Student: Which surface of this PDZ domain does the nanobody cover? Here are the sequences.

Target: MSLLTLEAKLERTEPGTPWGFRMQGGKDFSSPLTIQRVNPGSLAAKCGLQVGDIILKIGNTDTNTLRHKEAQNSILQAGNRLDLLLQR

Starting nanobody: EVQLVESGGGLVQPGGSLRLSCAASGSDFDILVMAWYRQAPGKGRELVAGINFLGWTKYADSVKGRFTISRDNAKNTLYLQMNSLRPEDTAVYYCAFDVKSRRTGKIPDYWGQGTLVTVSS

Co-folded model of the target and the binder:
Amino acid sequence: MSLLTLEAKLERTEPGTPWGFRMQGGKDFSSPLTIQRVNPGSLAAKCGLQVGDIILKIGNTDTNTLRHKEAQNSILQAGNRLDLLLQR
Amino acid sequence: EVQLVESGGGLVQPGGSLRLSCAASGSDFDILVMAWYRQAPGKGRELVAGINFLGWTKYADSVKGRFTISRDNAKNTLYLQMNSLRPEDTAVYYCAFDVKSRRTGKIPDYWGQGTLVTVSS
């Protein structure tokens, strides 16, 4: 067993292109914000996101302060670049 | 640069308790994860417990319910409370800090020199 933190830097050419992952958890669920699904062939898959990754930061925002919908909004407002800090 | 100094190791009977401390010194840095590893004679170094900057913890199955990791963020000090110790917990215990993710590596950035824990009758 090991403890691993990773940066993921996702880029897209337009905001309408989906990142290709889904999350579960958040402050309102009293559980870590965690990647639930990674769509095959997506930007998320190509950047190496994996189901079970805990999302520690979205950009500069610590995720322990975010309700689920706030985390979704933070990702939506990322524009063409999305920086995530993950714990695997 | 970060320097880590462990303390609290020693000889203890099975069923006993020890509390390990790890004091960190150095320039300001963003600590992402603090962890305890151990290495028994003839074995590789293994993760015992970790705590990230959000306060979330992870434990090896062999120590769950017996060991508790904690930290004092103001002092950059990491603790490991070890209860119900068993002979198989005998090892050199190392603290390790991972600061600012700079790679995909599984090896923390900074390691202490280790403190010996011996559990024997």

Tutor: It covers the target's N-terminus, from M1 to T5, and a neighboring patch where strand residues I54, L56, K57, L85 and Q87 are bordered by P32, D62 and N64. Numbering runs sequentially along each chain, not by an antibody scheme. All structures and binding effects here are computed, and none has been tested experimentally.

Student: The binder's K106, in CDR3, packs against target L4. Is predicted binding up, down or flat after K106->N?

Tutor: Down. The mutant has no reliable pose. Asparagine may be too short to replace the lysine's hydrocarbon stem against L4.

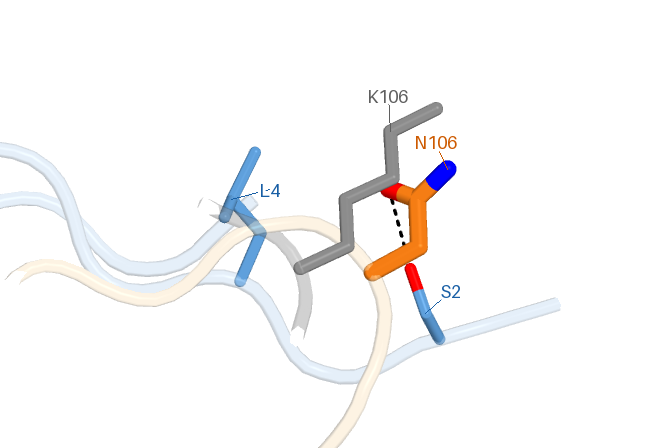
K106->N near target S2 and L4, with the old side chain gray, the new one orange and target residues blue. Each close-up shows one of several predicted models, with close polar atoms joined by dashes; the description keeps to bonds found in a majority of the models.

Student: L54 in CDR2 rests on target L56, D62 and N64. How does L54->K affect predicted binding strength?

Tutor: It decreases sharply, and the binder's placement becomes uncertain. Although D62 offers an opposite charge, covering the target's L56 probably matters more.

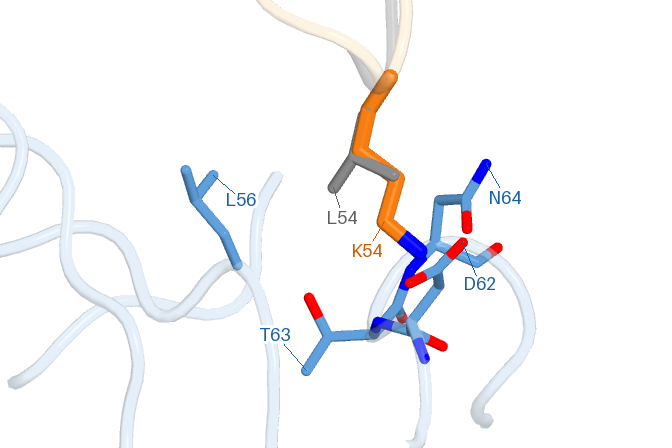
L54->K laid onto the earlier design's pose, beside target L56, D62, T63 and N64.

Student: F53 in CDR2 lies against target L56, K57 and L85. Would ordering F53->L give me a better binder?

Tutor: No, a worse one is predicted, with no dependable pose. Leucine is hydrophobic too, but likely cannot span those side chains as a flat ring does.

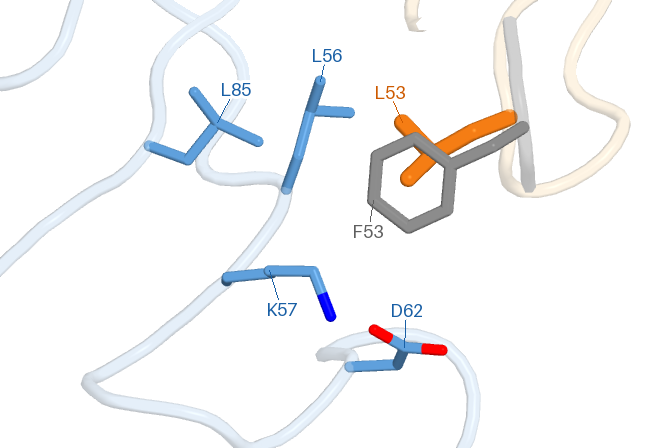
F53->L with target L56, K57, D62 and L85.

Student: L32 in CDR1 only grazes target T5 and L85. Would you expect L32->W to loosen the hold?

Tutor: No, the predicted hold is about unchanged. Tryptophan packs against target T5, E7 and L85, but the binder's W56 leaves target I54, L56 and N64 for S31. The gains and losses may cancel.

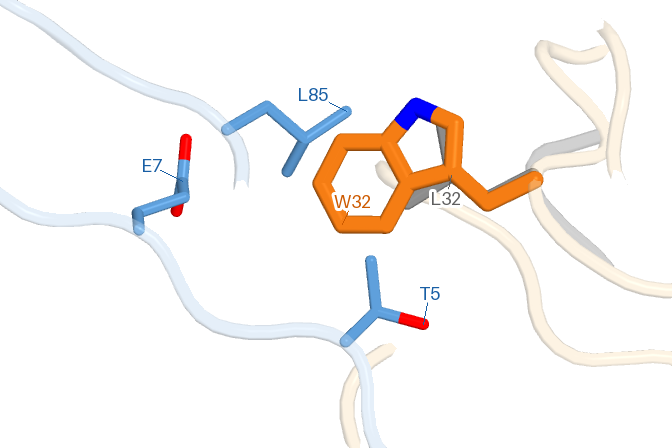
L32->W with target T5, E7 and L85.

Student: Back to the binder's L54, on target L56, D62 and N64. Is L54->N worth it?

Tutor: Probably not; binding is predicted to fall steeply, and no trustworthy pose emerges. Asparagine is close to leucine in size, which suggests that hydrophobic character is what's missing.

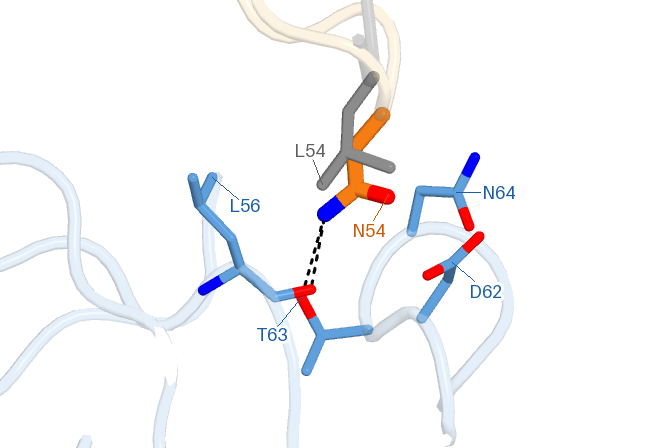
L54->N with target L56, D62, T63 and N64.

Student: T104 in CDR3 just brushes target L6. Up, down or flat after T104->S?

Tutor: Flat, by prediction. Serine makes no lasting target contact, so threonine's methyl group seems to contribute little.

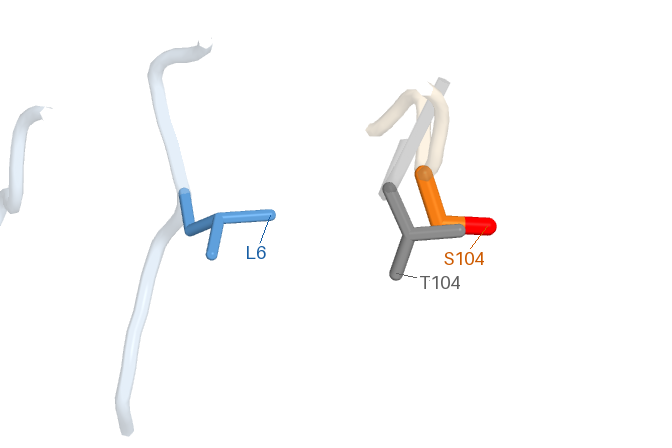
T104->S with target L6.

Student: What is the impact of L54->R, again replacing the leucine against target L56, D62 and N64?

Tutor: Predicted binding decreases, though less than with lysine or asparagine. The pose is uncertain, so contacts cannot explain that difference. All three polar replacements point to a preference for a nonpolar side chain.

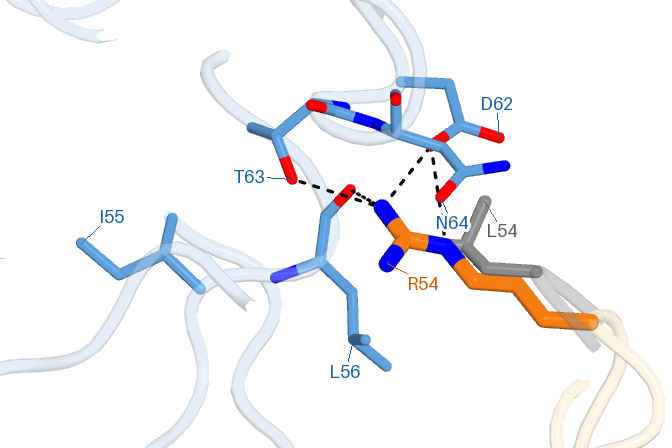
L54->R with target I55, L56, D62, T63 and N64.

Student: K58 in CDR2 packs on target M1 and hydrogen-bonds to the S2 backbone. Would K58->T give me a better binder?

Tutor: No, an equivalent one is expected. Threonine trades those contacts for packing on target L3, and the binder's W56 again moves from target I54, L56 and N64 to S31. The lysine's hydrogen bond looks dispensable here.

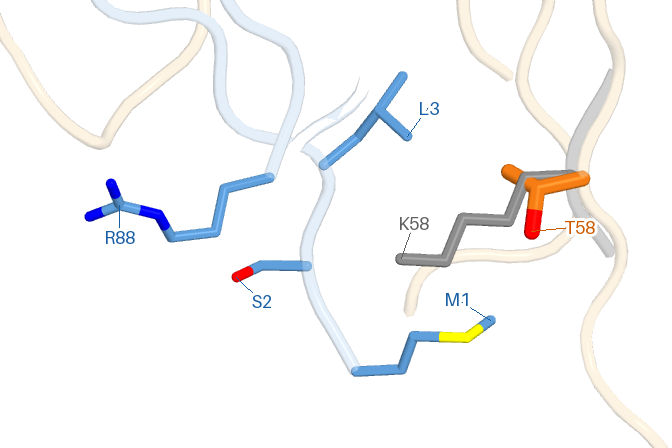
K58->T with target M1, S2, L3 and R88.

Student: Y59 in CDR2 hardly reaches target M1. Would Y59->N loosen the hold?

Tutor: No, the modelled hold is much the same. Asparagine also just skims M1. The binder's W56 makes the same move to target S31, and its shifting in unrelated mutants suggests it is loosely seated.

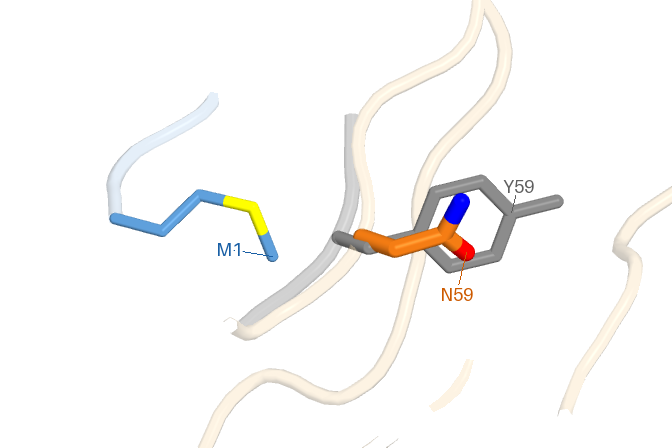
Y59->N with target M1.

Student: N52 in CDR2 hydrogen-bonds to target Q87. I'm thinking about N52->G. Worth it?

Tutor: Probably not; a large drop in binding is predicted, with no well-defined pose. Glycine removes the bonding amide and may also make the loop floppier.

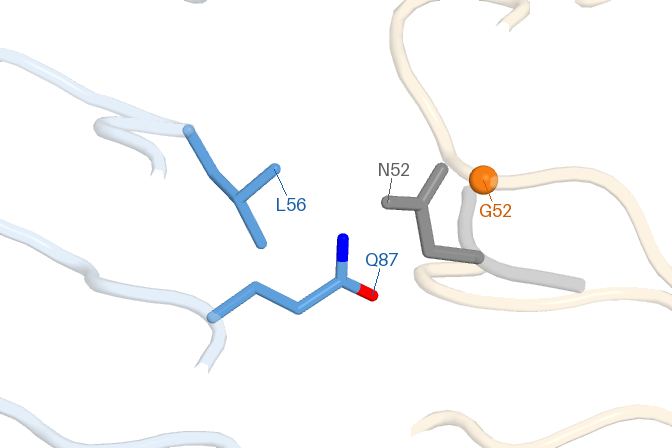
N52->G with target L56 and Q87.

Student: W56 in CDR2 contacts target P32, I54, L56 and N64. Up, down or flat after W56->Y?

Tutor: Up, by a large predicted margin, so this mutant becomes the current lead. Tyrosine keeps P32, I54 and L56 while giving up N64. The binder's T104 gains a hydrogen bond to the target's T5 backbone, and D98 loses its bond to T5. The smaller ring may sit better on this hydrophobic patch, though the contacts alone don't explain so large a gain.

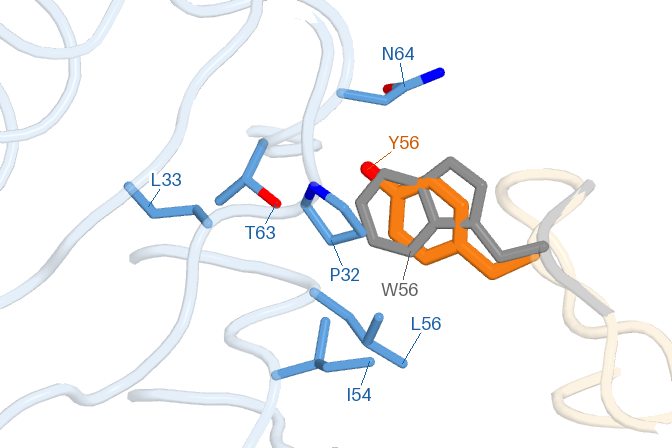
W56->Y with target P32, L33, I54, L56, T63 and N64.

Student: In the current lead, F53 still covers target L56, K57 and L85. What does F53->I do to binding?

Tutor: Predicted binding decreases. Isoleucine only grazes those residues, and the binder's T104 loses its bond to target T5. As with leucine, an aliphatic side chain seems to lack the ring's reach.

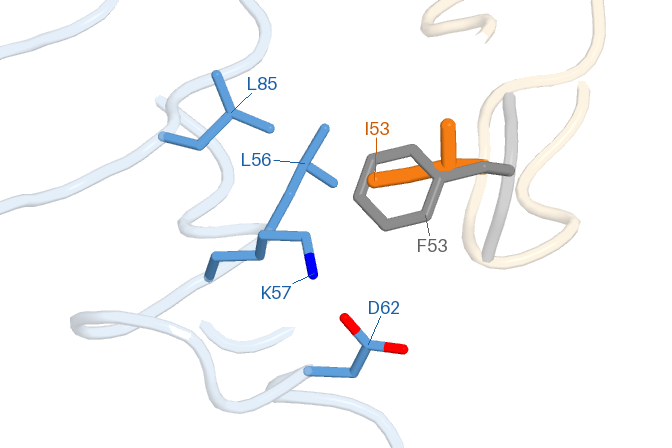
F53->I with target L56, K57, D62 and L85.

Student: The binder's K58 now packs on target M1 and L3 and bonds to the backbones of S2 and R88. Would ordering K58->I improve things?

Tutor: No, it is predicted to bind worse. Isoleucine keeps the packing but cannot make those hydrogen bonds, and the bond to target T5 passes from the binder's T104 back to D98. Since threonine was tolerated earlier, lysine may matter more in this lead, or the position may prefer some polarity.

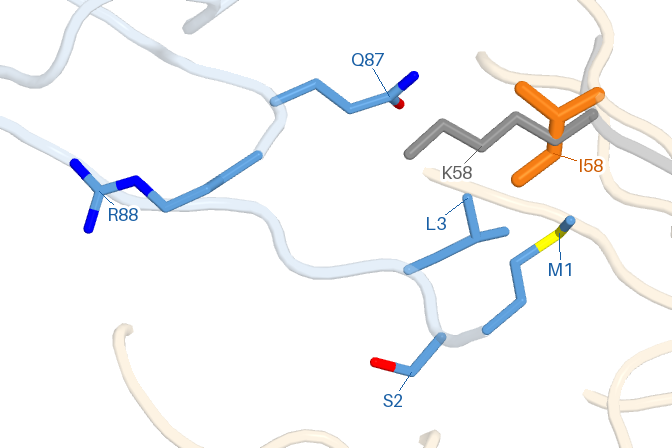
K58->I with target M1, S2, L3, Q87 and R88.

Student: The binder's Y56 sits on target P32, I54 and L56. Would you expect Y56->E to loosen the hold?

Tutor: Yes, it is predicted to loosen greatly. Glutamate keeps only P32, and the pose shifts. The binder's V33 meets target Q87 and D98 bonds to T5, but L47 and K58 lose contacts with the target's N-terminus. A charge is probably a poor substitute for a ring over I54 and L56.

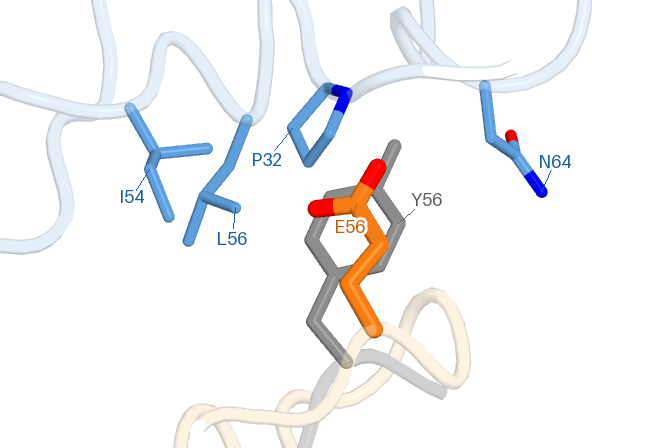
Y56->E with target P32, I54, L56 and N64.

Student: The binder's N52 both packs against and hydrogen-bonds to target Q87. Is N52->V worth it?

Tutor: Probably not; predicted binding falls a long way, and the pose is unresolved. Valine supplies bulk that glycine lacks yet also fares badly, implicating the amide's hydrogen bond.

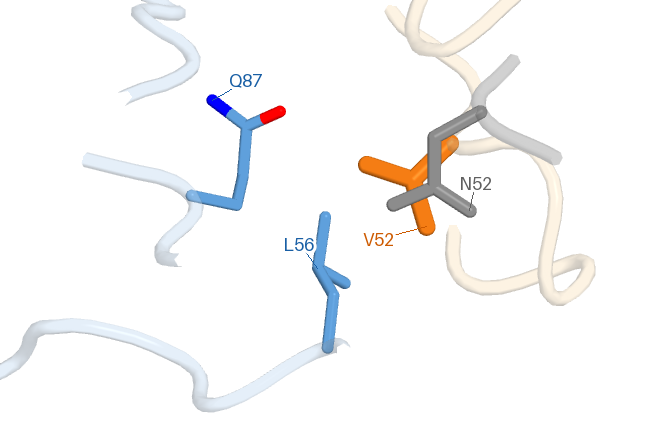
N52->V with target L56 and Q87.

Student: Up, down or flat after F53->S, which replaces the ring on target L56, K57 and L85?

Tutor: Far down in the predictions, with no convincing pose. Small, polar serine presumably leaves the patch uncovered, while leucine and isoleucine retain some hydrophobic bulk.

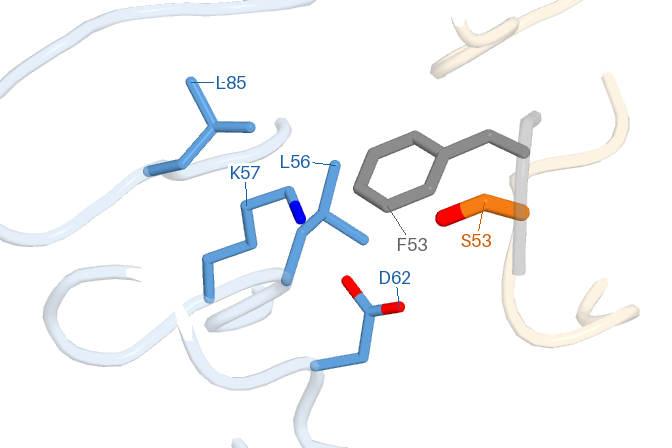
F53->S with target L56, K57, D62 and L85.

Student: D98 in CDR3 now makes only faint contact with target T5. What is the impact of D98->E?

Tutor: Predicted binding increases, and this becomes the current lead, retaining Y56. Glutamate packs on T5 and hydrogen-bonds to it, probably thanks to its extra methylene. The binder's K100 gains a salt bridge with target E7, and I107 packs there too, while K58 and T104 lose their bonds to the S2 and T5 backbones.

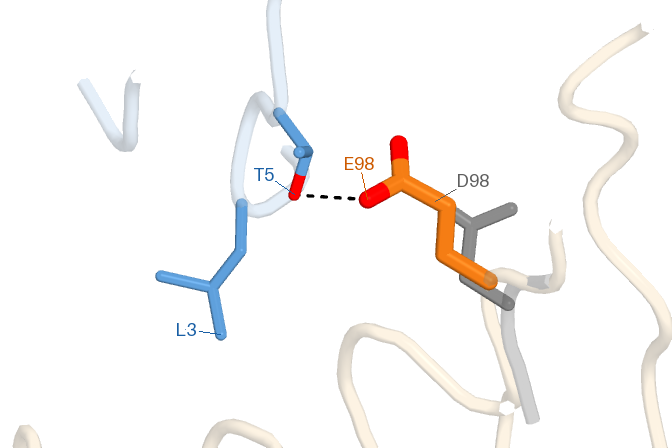
D98->E with target L3 and T5.

Student: V33 in CDR1 packs against target L3. Would V33->I give me a better binder than I have now?

Tutor: Yes, a better one is predicted, and it becomes the current lead. Isoleucine reaches target M1, L3 and L4. The binder's Y37 gains a hydrogen bond to the S2 backbone, A96 and E98 pack on M1, and K58 leaves L3. The added carbon may help the target's N-terminus settle against the nanobody.

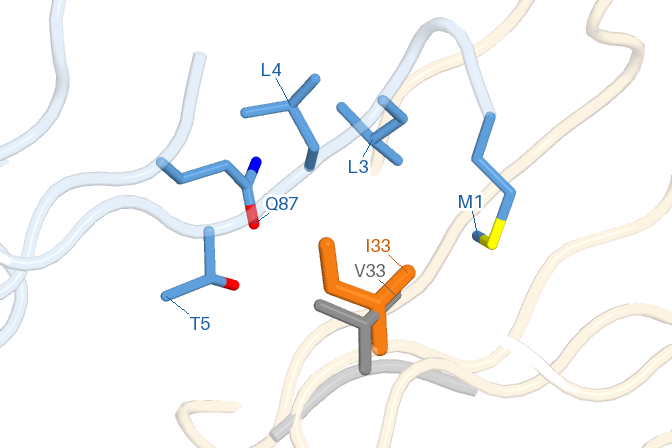
V33->I with target M1, L3, L4, T5 and Q87.

Student: Which design is best overall?

Tutor: The one carrying V33->I/W56->Y/D98->E. It is predicted to bind far better than the start, and its interface is modelled with confidence.

Final sequence: EVQLVESGGGLVQPGGSLRLSCAASGSDFDILIMAWYRQAPGKGRELVAGINFLGYTKYADSVKGRFTISRDNAKNTLYLQMNSLRPEDTAVYYCAFEVKSRRTGKIPDYWGQGTLVTVSS

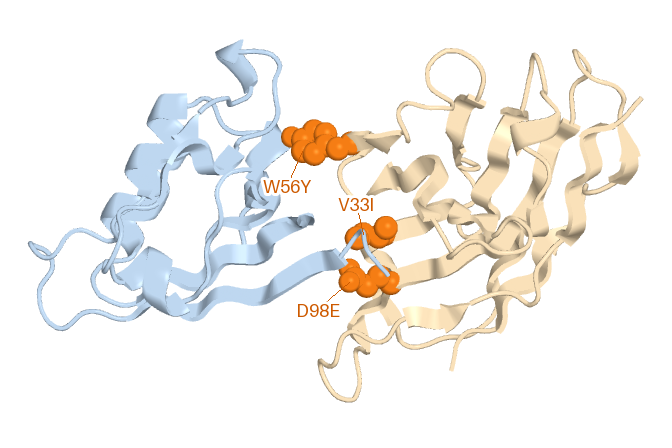
The final complex, with the target pale blue, the binder pale orange and side chains that differ from the start as orange spheres.

Student: So what does this target want from a binder?

Tutor: The predictions favor hydrophobic cover around the target's L56, supplied by CDR2: a phenylalanine ring at 53, leucine at 54, and tyrosine over tryptophan at 56. Alongside, they favor asparagine at 52 to bond with target Q87.

Along the target's first residues, they favor isoleucine at binder position 33 and glutamate at 98, long enough to reach T5. In the final model, the binder's Y37, L47, A96, D109 and W111 help cradle the N-terminus, while K100 pairs with target E7.

They disfavor polar or charged residues at binder position 54, smaller nonaromatic ones at 53, glutamate at 56, losing the amide at 52, isoleucine at 58 and asparagine at 106. The mutations tried at 32, 59 and 104 make little predicted difference.